# Editing an antibody Fv against a Pseudomonas carrier domain-containing protein

The target was a carrier domain-containing protein from Pseudomonas.

Target sequence: MGLSVVEISVEAKVAYILSEYLGVSCKLESCLRIVEDLNVDSMGVVEIVVLIGEEFDIEVPPDQVARWRSVMDIINTVQDVLRR

Starting Fv, numbered sequentially along each chain: VH: QVQLQQSDAELVKPGASVKISCKASGYTSTRYYIHWAKQKPEQGLEWIGYIQLSSGSTKYNEKFKGKATLTADKSSSTAYMQLNSLTSEDSAVYFCKRGPKEHWGQGTTLTVSS VL: DIQMTQSPASLSVSVGETVTITCRASENIDYFLAWYQQKQGKSPQLLVYAAAALADGVPSRFSGSGSGTQYSLKINSLQSEDFGSYYCQHVYETPWTFGGGTRLEIK

The two are predicted to dock like this:
């Protein structure tokens, strides 16, 4: 398989941003839990909301943020908002 | 806007130690990580390690363990890198950087003169 | 450690040409790759993150592509301000190693 134009998925962008923000040394799996596995506190969640909103040029719905438990939830929120 | 201001260039003798600073200002959370990199003209960029300002948590490239020590003062939003037992191989420009929004310091030139 | 092999080490080209720089990772890095531009005497500046996402303010003549272990930065219709050095870096796992760099010079 040669070089190709890569469509950057929401999953890839979210994983990249969170890895940079959290300082983790390994690939983020979408099943990882934000508080329990990644040790993110409430201020960390606020900062993630800002980073995600800026990256995708969206307003992250507060009611969805309140329900976030895993990285997959963040991905799903972004995908839902982008579908319009 | 976040700015990273590094300390001034250093000229030091072999065997000495130096401590380079990287002060973050602007709308800066102390939960972000400050990364350090070394640049020599012929060898490009090398990642040294990172430190989280709020907790002091660190990670090092094994190549730099024992050479570099990263510390932080969260009250002043400043990260420090101490380089020990300096030799001419340590002469380089050292950068600090904060991700994910990609903020680099201006660089600190270290010259170790025998 | 994951090694990044960047090529070419240098290029001498004219304004208006199209340039491709490549980086090969020794292991899969799943799009965890950034590209930087560095002007002489200045700090590096982010061009591309997540293999293909352009950083804010980067002209559309820059594009990143690739997957797995093979990645490229392409500059279409080179401008005079594009001369300088280019580096890739993976951020998949520590140590976050850089490619050896590519110096882009005016022919």

All structures and binding effects described here, however plausible, were computed rather than measured.

## Step 1: VH R31G and VL Y49H

For VH R31G with VL Y49H, the model expected binding to fall. In CDR-H1, R31 had formed salt bridges with target D41 and E47, while the framework residue VL Y49 had lain against target Y16 and hydrogen-bonded to E55. Glycine removed the charge and histidine shortened the aromatic side chain. Either could have mattered, but the variant could not be placed reliably on the target.

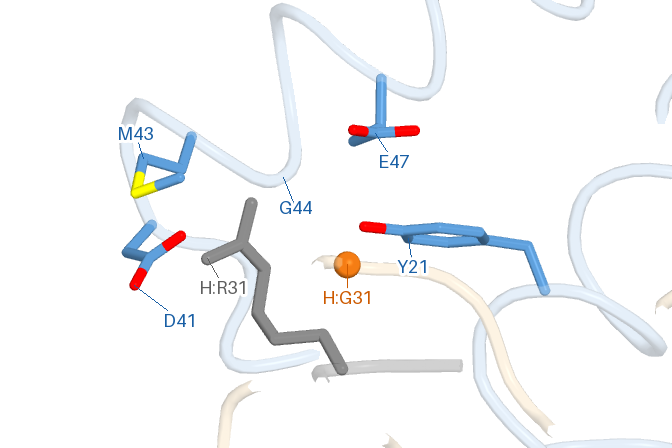
VH R31G, with the old side chain in gray, the new residue in orange and target Y21, D41, M43 and E47 in blue. The close-ups each come from a single predicted structure, whose polar contacts are dashed; the text counts only contacts that most of the models share.

## Step 2: VH K59E and VL Y49Q

Following VH K59E and VL Y49Q, the complex showed severely impaired predicted binding. K59, in CDR-H2, had made no lasting target contact, so suspicion fell on the loss of the VL tyrosine ring beside target Y16 and E55. No dependable structure emerged, however, and the charge reversal may also have hurt.

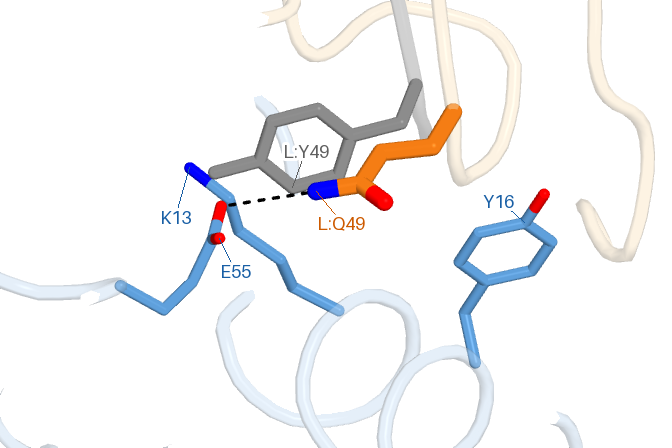
VL Y49Q beside target K13, Y16 and E55.

## Step 3: VL F32L and VL L33V

With VL F32L and L33V in CDR-L1, the complex was predicted to be more stable. VL L32 rested on target A15 and Y16 as phenylalanine had, and position 33 still only grazed Y16. Nearby, VL A34 gained contact with target Y16 and VL A50 with K13, although VH R31 lost its hydrogen bond to target Y21. The smaller side chains may have let VL settle closer to the helix. Both edits entered the parent sequence, the running best.

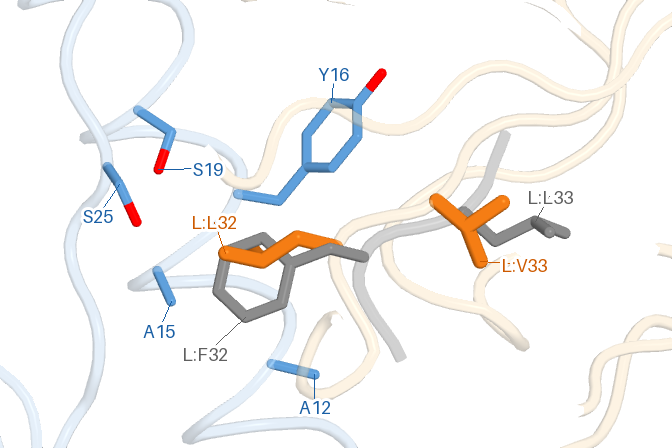
VL F32L and L33V with target A12, A15, Y16 and S19.

## Step 4: VH R31F and VL Y49V

As a result of VH R31F and VL Y49V, predicted affinity declined. Phenylalanine could not replace arginine's salt bridges to target D41 and E47, nor valine the tyrosine's hydrogen bond to E55. Hydrophobicity alone seemed insufficient at one or both sites, though the variant's binding geometry remained uncertain.

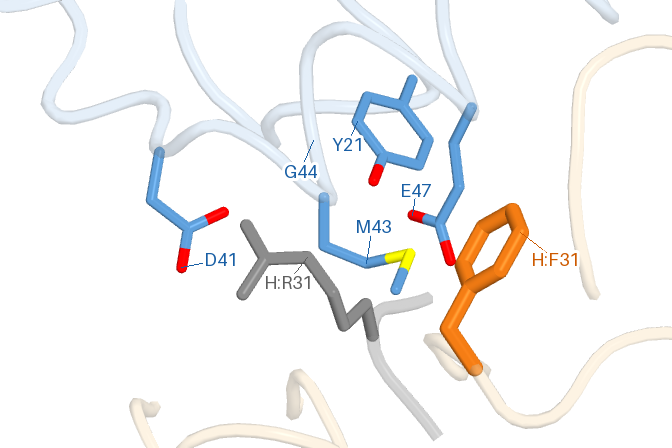
VH R31F laid onto the earlier design's pose, near target Y21, D41, M43 and E47.

## Step 5: VL A34N and VL Y92Q

The variant carrying VL A34N and Y92Q was predicted to preserve affinity. In CDR-L1, asparagine only brushed target Y16, where alanine had packed. In CDR-L3, glutamine kept the contact with target K27 but lost a backbone hydrogen bond to S25. New contacts, including one from the VL V91 backbone to target S19, may have compensated. Neither edit was retained.

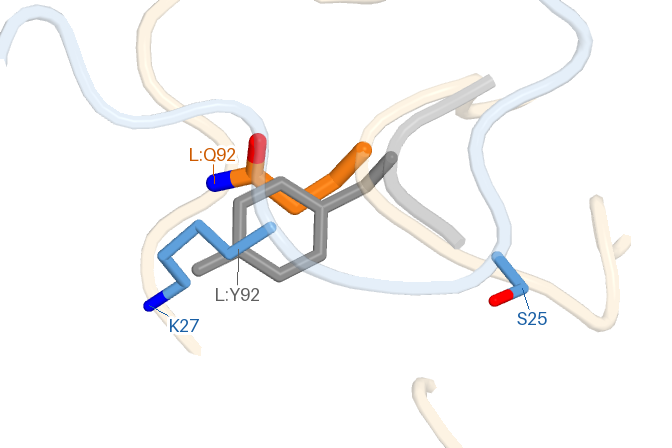
VL Y92Q beside target S25 and K27.

## Step 6: VH Y50F and VL Y49R

When VH Y50F and VL Y49R were tried, modelled binding dropped sharply. The CDR-H2 edit deleted the hydroxyl that had bonded to the backbone of target G23, and the VL edit removed the ring lying on target Y16. Arginine might in principle have paired with target E55, but there was no reliable structure to support that.

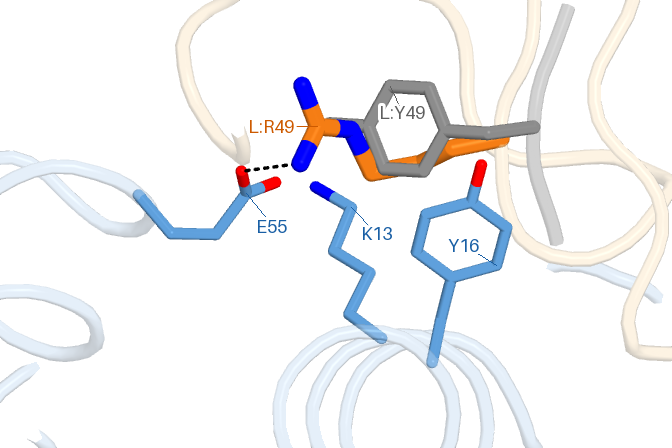
VL Y49R near target K13, Y16 and E55.

## Step 7: VH S29T and VH Y33F

For VH S29T and Y33F, the model expected binding to hold. These CDR-H1 edits gave up hydrogen bonds to target E47 and the L22 backbone, respectively, leaving only glancing contacts. Neither bond appeared essential, perhaps because such bonds often barely repay the cost of displacing water. The parent sequence was unchanged.

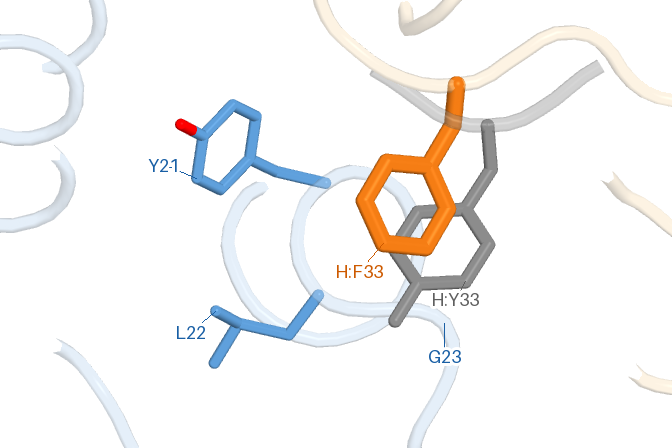
VH Y33F beside target Y21, L22 and G23.

## Step 8: VH K101V and VL L32N

Following VH K101V and VL L32N, computed binding was greatly impaired. K101, in CDR-H3, had formed a salt bridge with target E55, and VL L32 had covered target A15 and Y16. Losing an ion pair and making a hydrophobic contact polar were both plausible costs, but the new contacts could not be established.

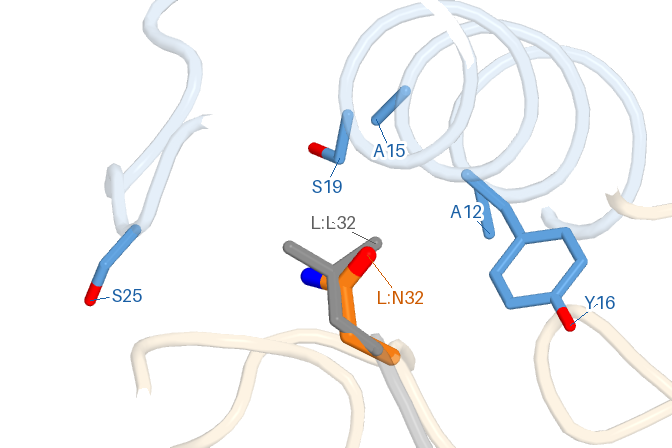
VL L32N with target A12, A15, Y16 and S19.

## Step 9: VH G99S and VL W96R

Once the binder acquired VH G99S and VL W96R, the complex was predicted to be far more stable. In CDR-L3, tryptophan had simply lain over target S19, E20 and G23. Arginine instead formed a salt bridge with E20 and hydrogen bonds to the side chain and backbone of S19. In CDR-H3, serine packed against target E20, which glycine had scarcely reached.

Polar partners probably suited this acidic site better, although neither edit was tested alone. The Fv also shifted, with VH T30 gaining hydrogen bonds to target E47 and VH R31 losing its bridge to D41. Both edits joined the parent sequence.

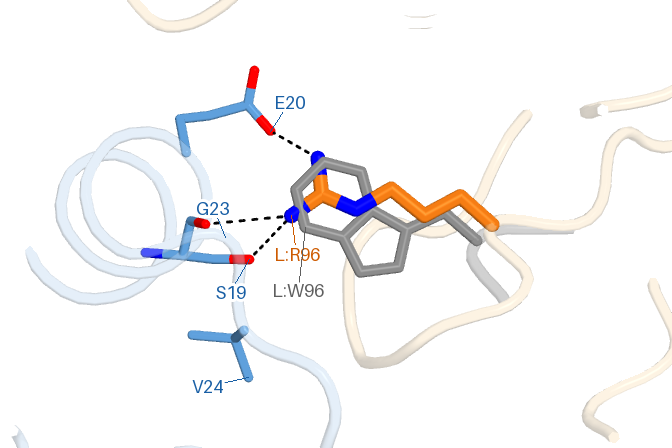
VL W96R with target S19, E20, G23 and V24.

## Step 10: VH S29D and VH E102D

As a result of VH S29D and E102D, predicted affinity was gained. VH D29 hydrogen-bonded to target Y21 in place of E47, whose like charge remained close. In CDR-H3, the shorter D102 withdrew a carboxylate from target E20, possibly easing repulsion. VH Y27 also replaced T30 as a partner of target E47, and VH Y32 met target Y21. Both edits were carried forward.

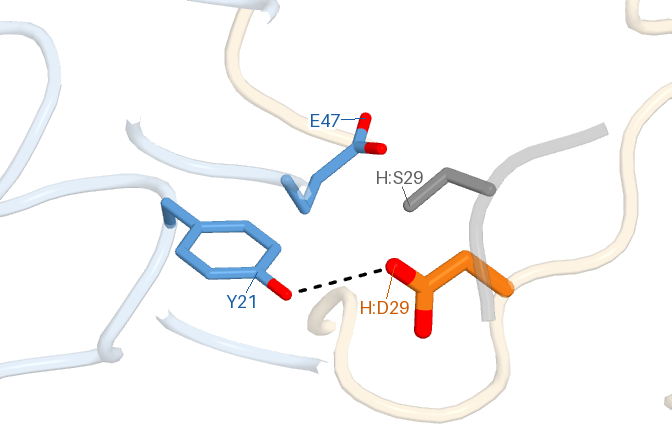
VH S29D near target Y21 and E47.

## Step 11: VL D30R and VL Y92K

The variant with VL D30R and Y92K was predicted to have much lower affinity. Both original residues had engaged target K27, the CDR-L1 aspartate through a salt bridge and the tyrosine through packing. Neither replacement kept that contact, consistent with two positive side chains being repelled by a lysine.

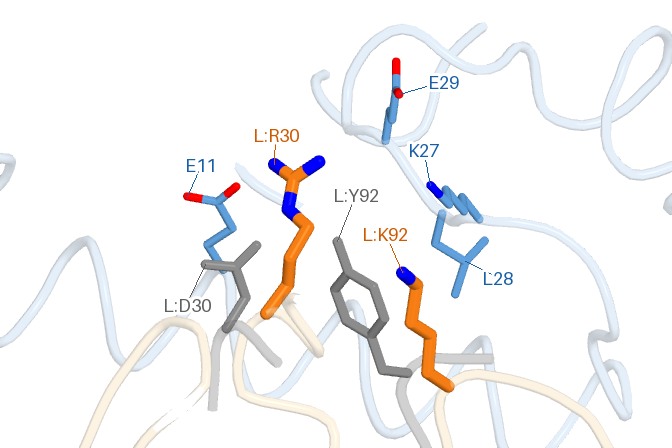
VL Y92K and D30R with target E11, K27, L28 and E29.

## Step 12: VH D29S and VL V33L

When the reversions VH D29S and VL V33L were tried, modelled binding held steady. Serine recovered its hydrogen bond to target E47, while leucine, like valine, hardly reached target Y16. This suggested that VH E102D and VL F32L had mattered more in their respective pairs, unless the two reversions offset each other. The parent sequence kept VH D29 and VL V33.

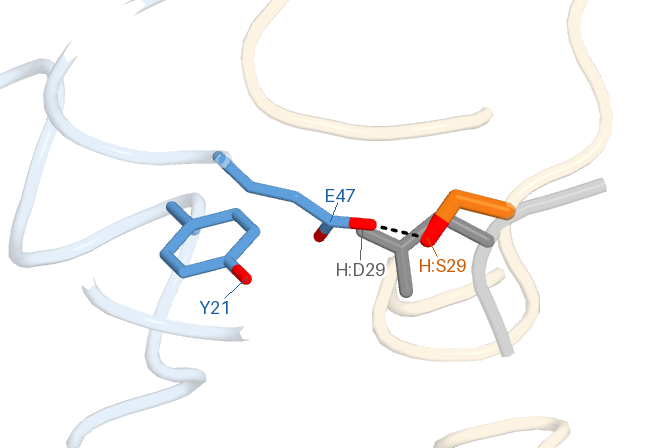
VH D29S near target Y21 and E47.

## Step 13: VH P100L and VL L32P

For VH P100L with VL L32P, the model expected binding to fall steeply. The CDR-H3 proline had nestled among target I17, E20, Y21 and L51, whereas leucine reached only Y16 and E20, albeit with a backbone hydrogen bond to the latter. Proline at VL 32 lost hold of target A15 and Y16. Both edits thus sacrificed hydrophobic packing, and either could have reshaped its loop.

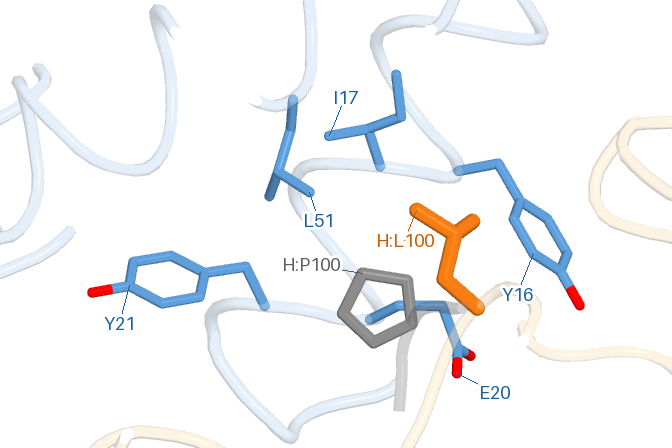
VH P100L among target Y16, I17, E20, Y21 and L51.

## Step 14: VH Y33R and VL Y31L

Following VH Y33R and VL Y31L, the complex showed much weaker predicted binding. Arginine still lay against target L22 and G23, and bonded to the Y21 and L22 backbone. In CDR-L1, leucine kept contact with target A12 but not I8. A backbone hydrogen bond between VL T94 and target S25 also disappeared. These modest changes did not readily explain so large a decline.

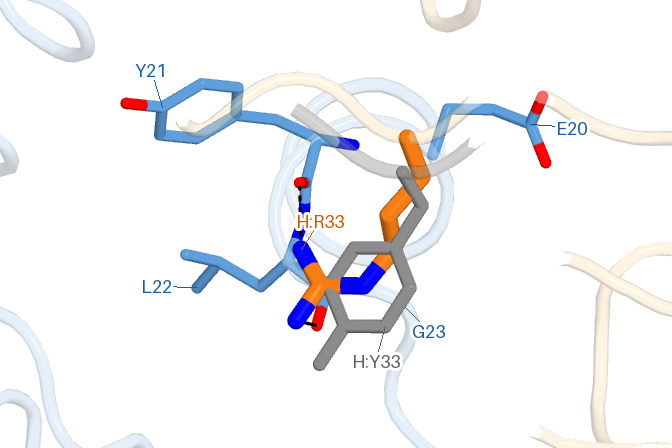
VH Y33R beside target E20, Y21, L22 and G23.

## Step 15: VL A50I and VL Y92D

With VL A50I and Y92D, the complex was expected to be far less stable. In CDR-L2, alanine had fitted against target A12, K13 and Y16. Isoleucine exchanged A12 for I8, and its bulk may have displaced the helix. Aspartate left target K27 for hydrogen bonds to S25 and the C26 backbone, so an opposite charge did not guarantee a salt bridge.

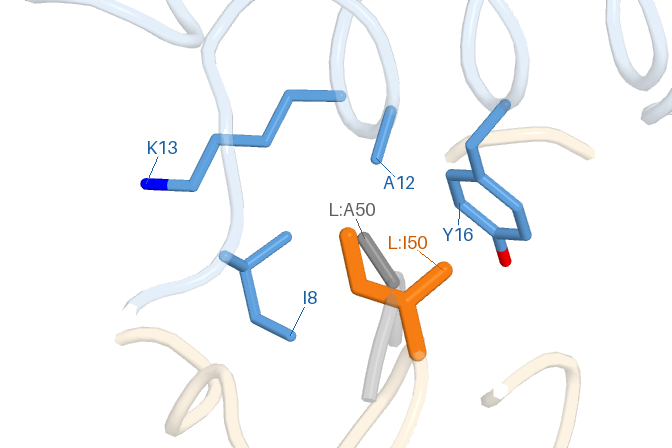
VL A50I with target I8, A12, K13 and Y16.

## Step 16: VL Y31I and VL Y92E

As a result of VL Y31I and Y92E, much predicted affinity was lost. Isoleucine touched target A12 and L28 but gave up I8. Glutamate, despite being longer than aspartate, also bonded to target S25 instead of pairing with K27. The broad packing surface of one or both tyrosines was probably missed.

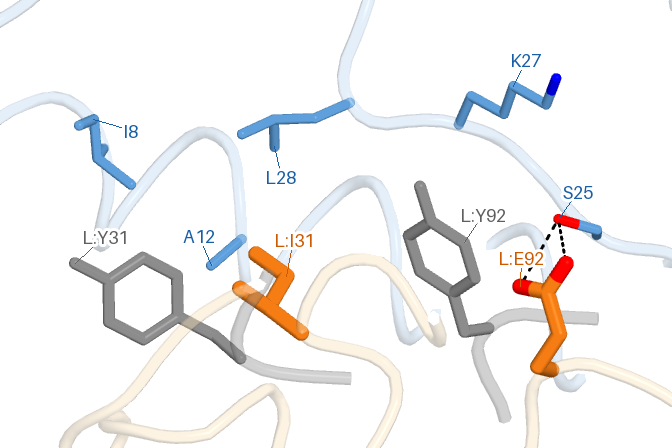
VL Y92E and Y31I with target I8, A12, S25, K27 and L28.

## Step 17: VH Y32N and VL Y92A

The combination of VH Y32N and VL Y92A was predicted to lower affinity. In CDR-H1, Y32 had leaned on target Y21 and hydrogen-bonded to E47, whereas asparagine found no steady partner. Alanine only skimmed target K27, whose salt bridge passed from VL D30 to VL E27. Loss of either ring could have accounted for the decline.

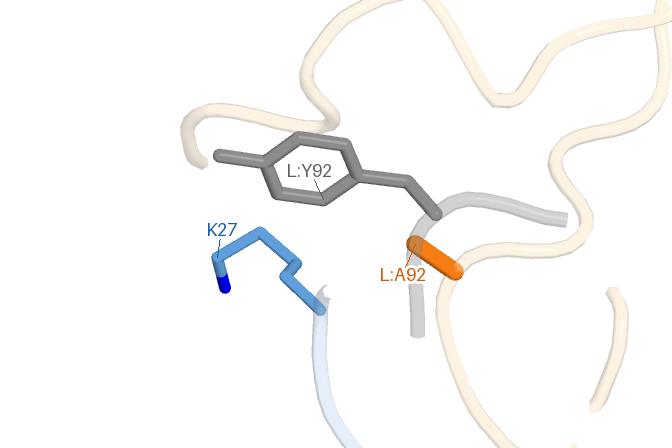
VL Y92A beside target K27.

## Step 18: VH H35D and VL V91Y

When VH H35D and VL V91Y were tried, computed binding dropped heavily. Aspartate in CDR-H1 brought a negative charge close to target E20, while tyrosine in CDR-L3 kept valine's contact with target Y16 but not with E20. Repulsion, crowding or both may have outweighed the salt bridges gained from VH K97 and K101 to target E20 and E55.

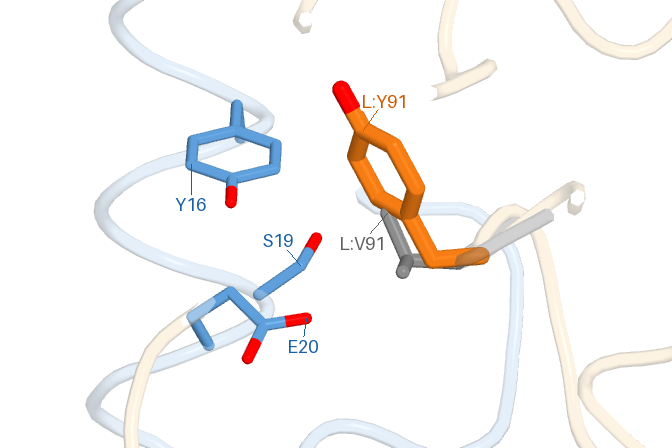
VL V91Y near target Y16, S19 and E20.

## The resulting Fv

The best design was the parent sequence established in step 10, with far stronger predicted binding than the start and a confidently modelled interface. It carried VH S29D, G99S and E102D together with VL F32L, L33V and W96R.

Final Fv: VH: QVQLQQSDAELVKPGASVKISCKASGYTDTRYYIHWAKQKPEQGLEWIGYIQLSSGSTKYNEKFKGKATLTADKSSSTAYMQLNSLTSEDSAVYFCKRSPKDHWGQGTTLTVSS VL: DIQMTQSPASLSVSVGETVTITCRASENIDYLVAWYQQKQGKSPQLLVYAAAALADGVPSRFSGSGSGTQYSLKINSLQSEDFGSYYCQHVYETPRTFGGGTRLEIK

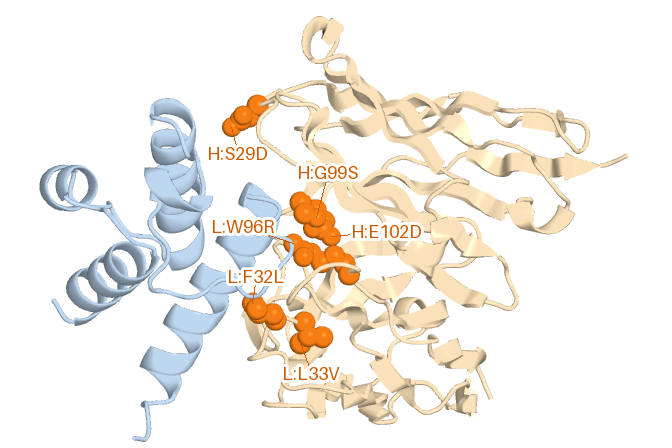
The final complex, with the target in pale blue, the binder in pale orange and side chains that differ from the start as orange spheres.

## What the target asked of a binder

The predictions favored positive and polar partners around target S19 and E20. The largest gain came with arginine at VL 96 and serine at VH 99 together. Designs fared better when a carboxylate retreated from E20, as at VH 102, and worse when one approached, as at VH 35, although each had a companion edit.

Around target Y16, the favored surface combined leucine at VL 32, compact alanine and valine at VL 50 and 91, and tyrosine at VL 49. Every variant lacking that tyrosine lost predicted affinity and a well-defined pose. On either side, the preferred designs kept VL Y31 against target I8 and A12, and VH P100 against target I17, Y21 and L51.

Target K27 was best served by an acid at VL 30 and a sizeable neutral side chain at VL 92, either tyrosine or, in one pairing, glutamine. Near target Y21, D41 and E47, the predictions favored keeping VH R31 and Y32. Conservative changes were tolerated at VH 29, VH 33 and VL 33.

Because all edits came in pairs, these assignments remained inferences. Taken together, the predictions argued against added negative charge near target E20, charge of either sign at VL 92, extra bulk at VL 50 or 91, asparagine or proline at VL 32, and removal of the rings that lay along the target's helices.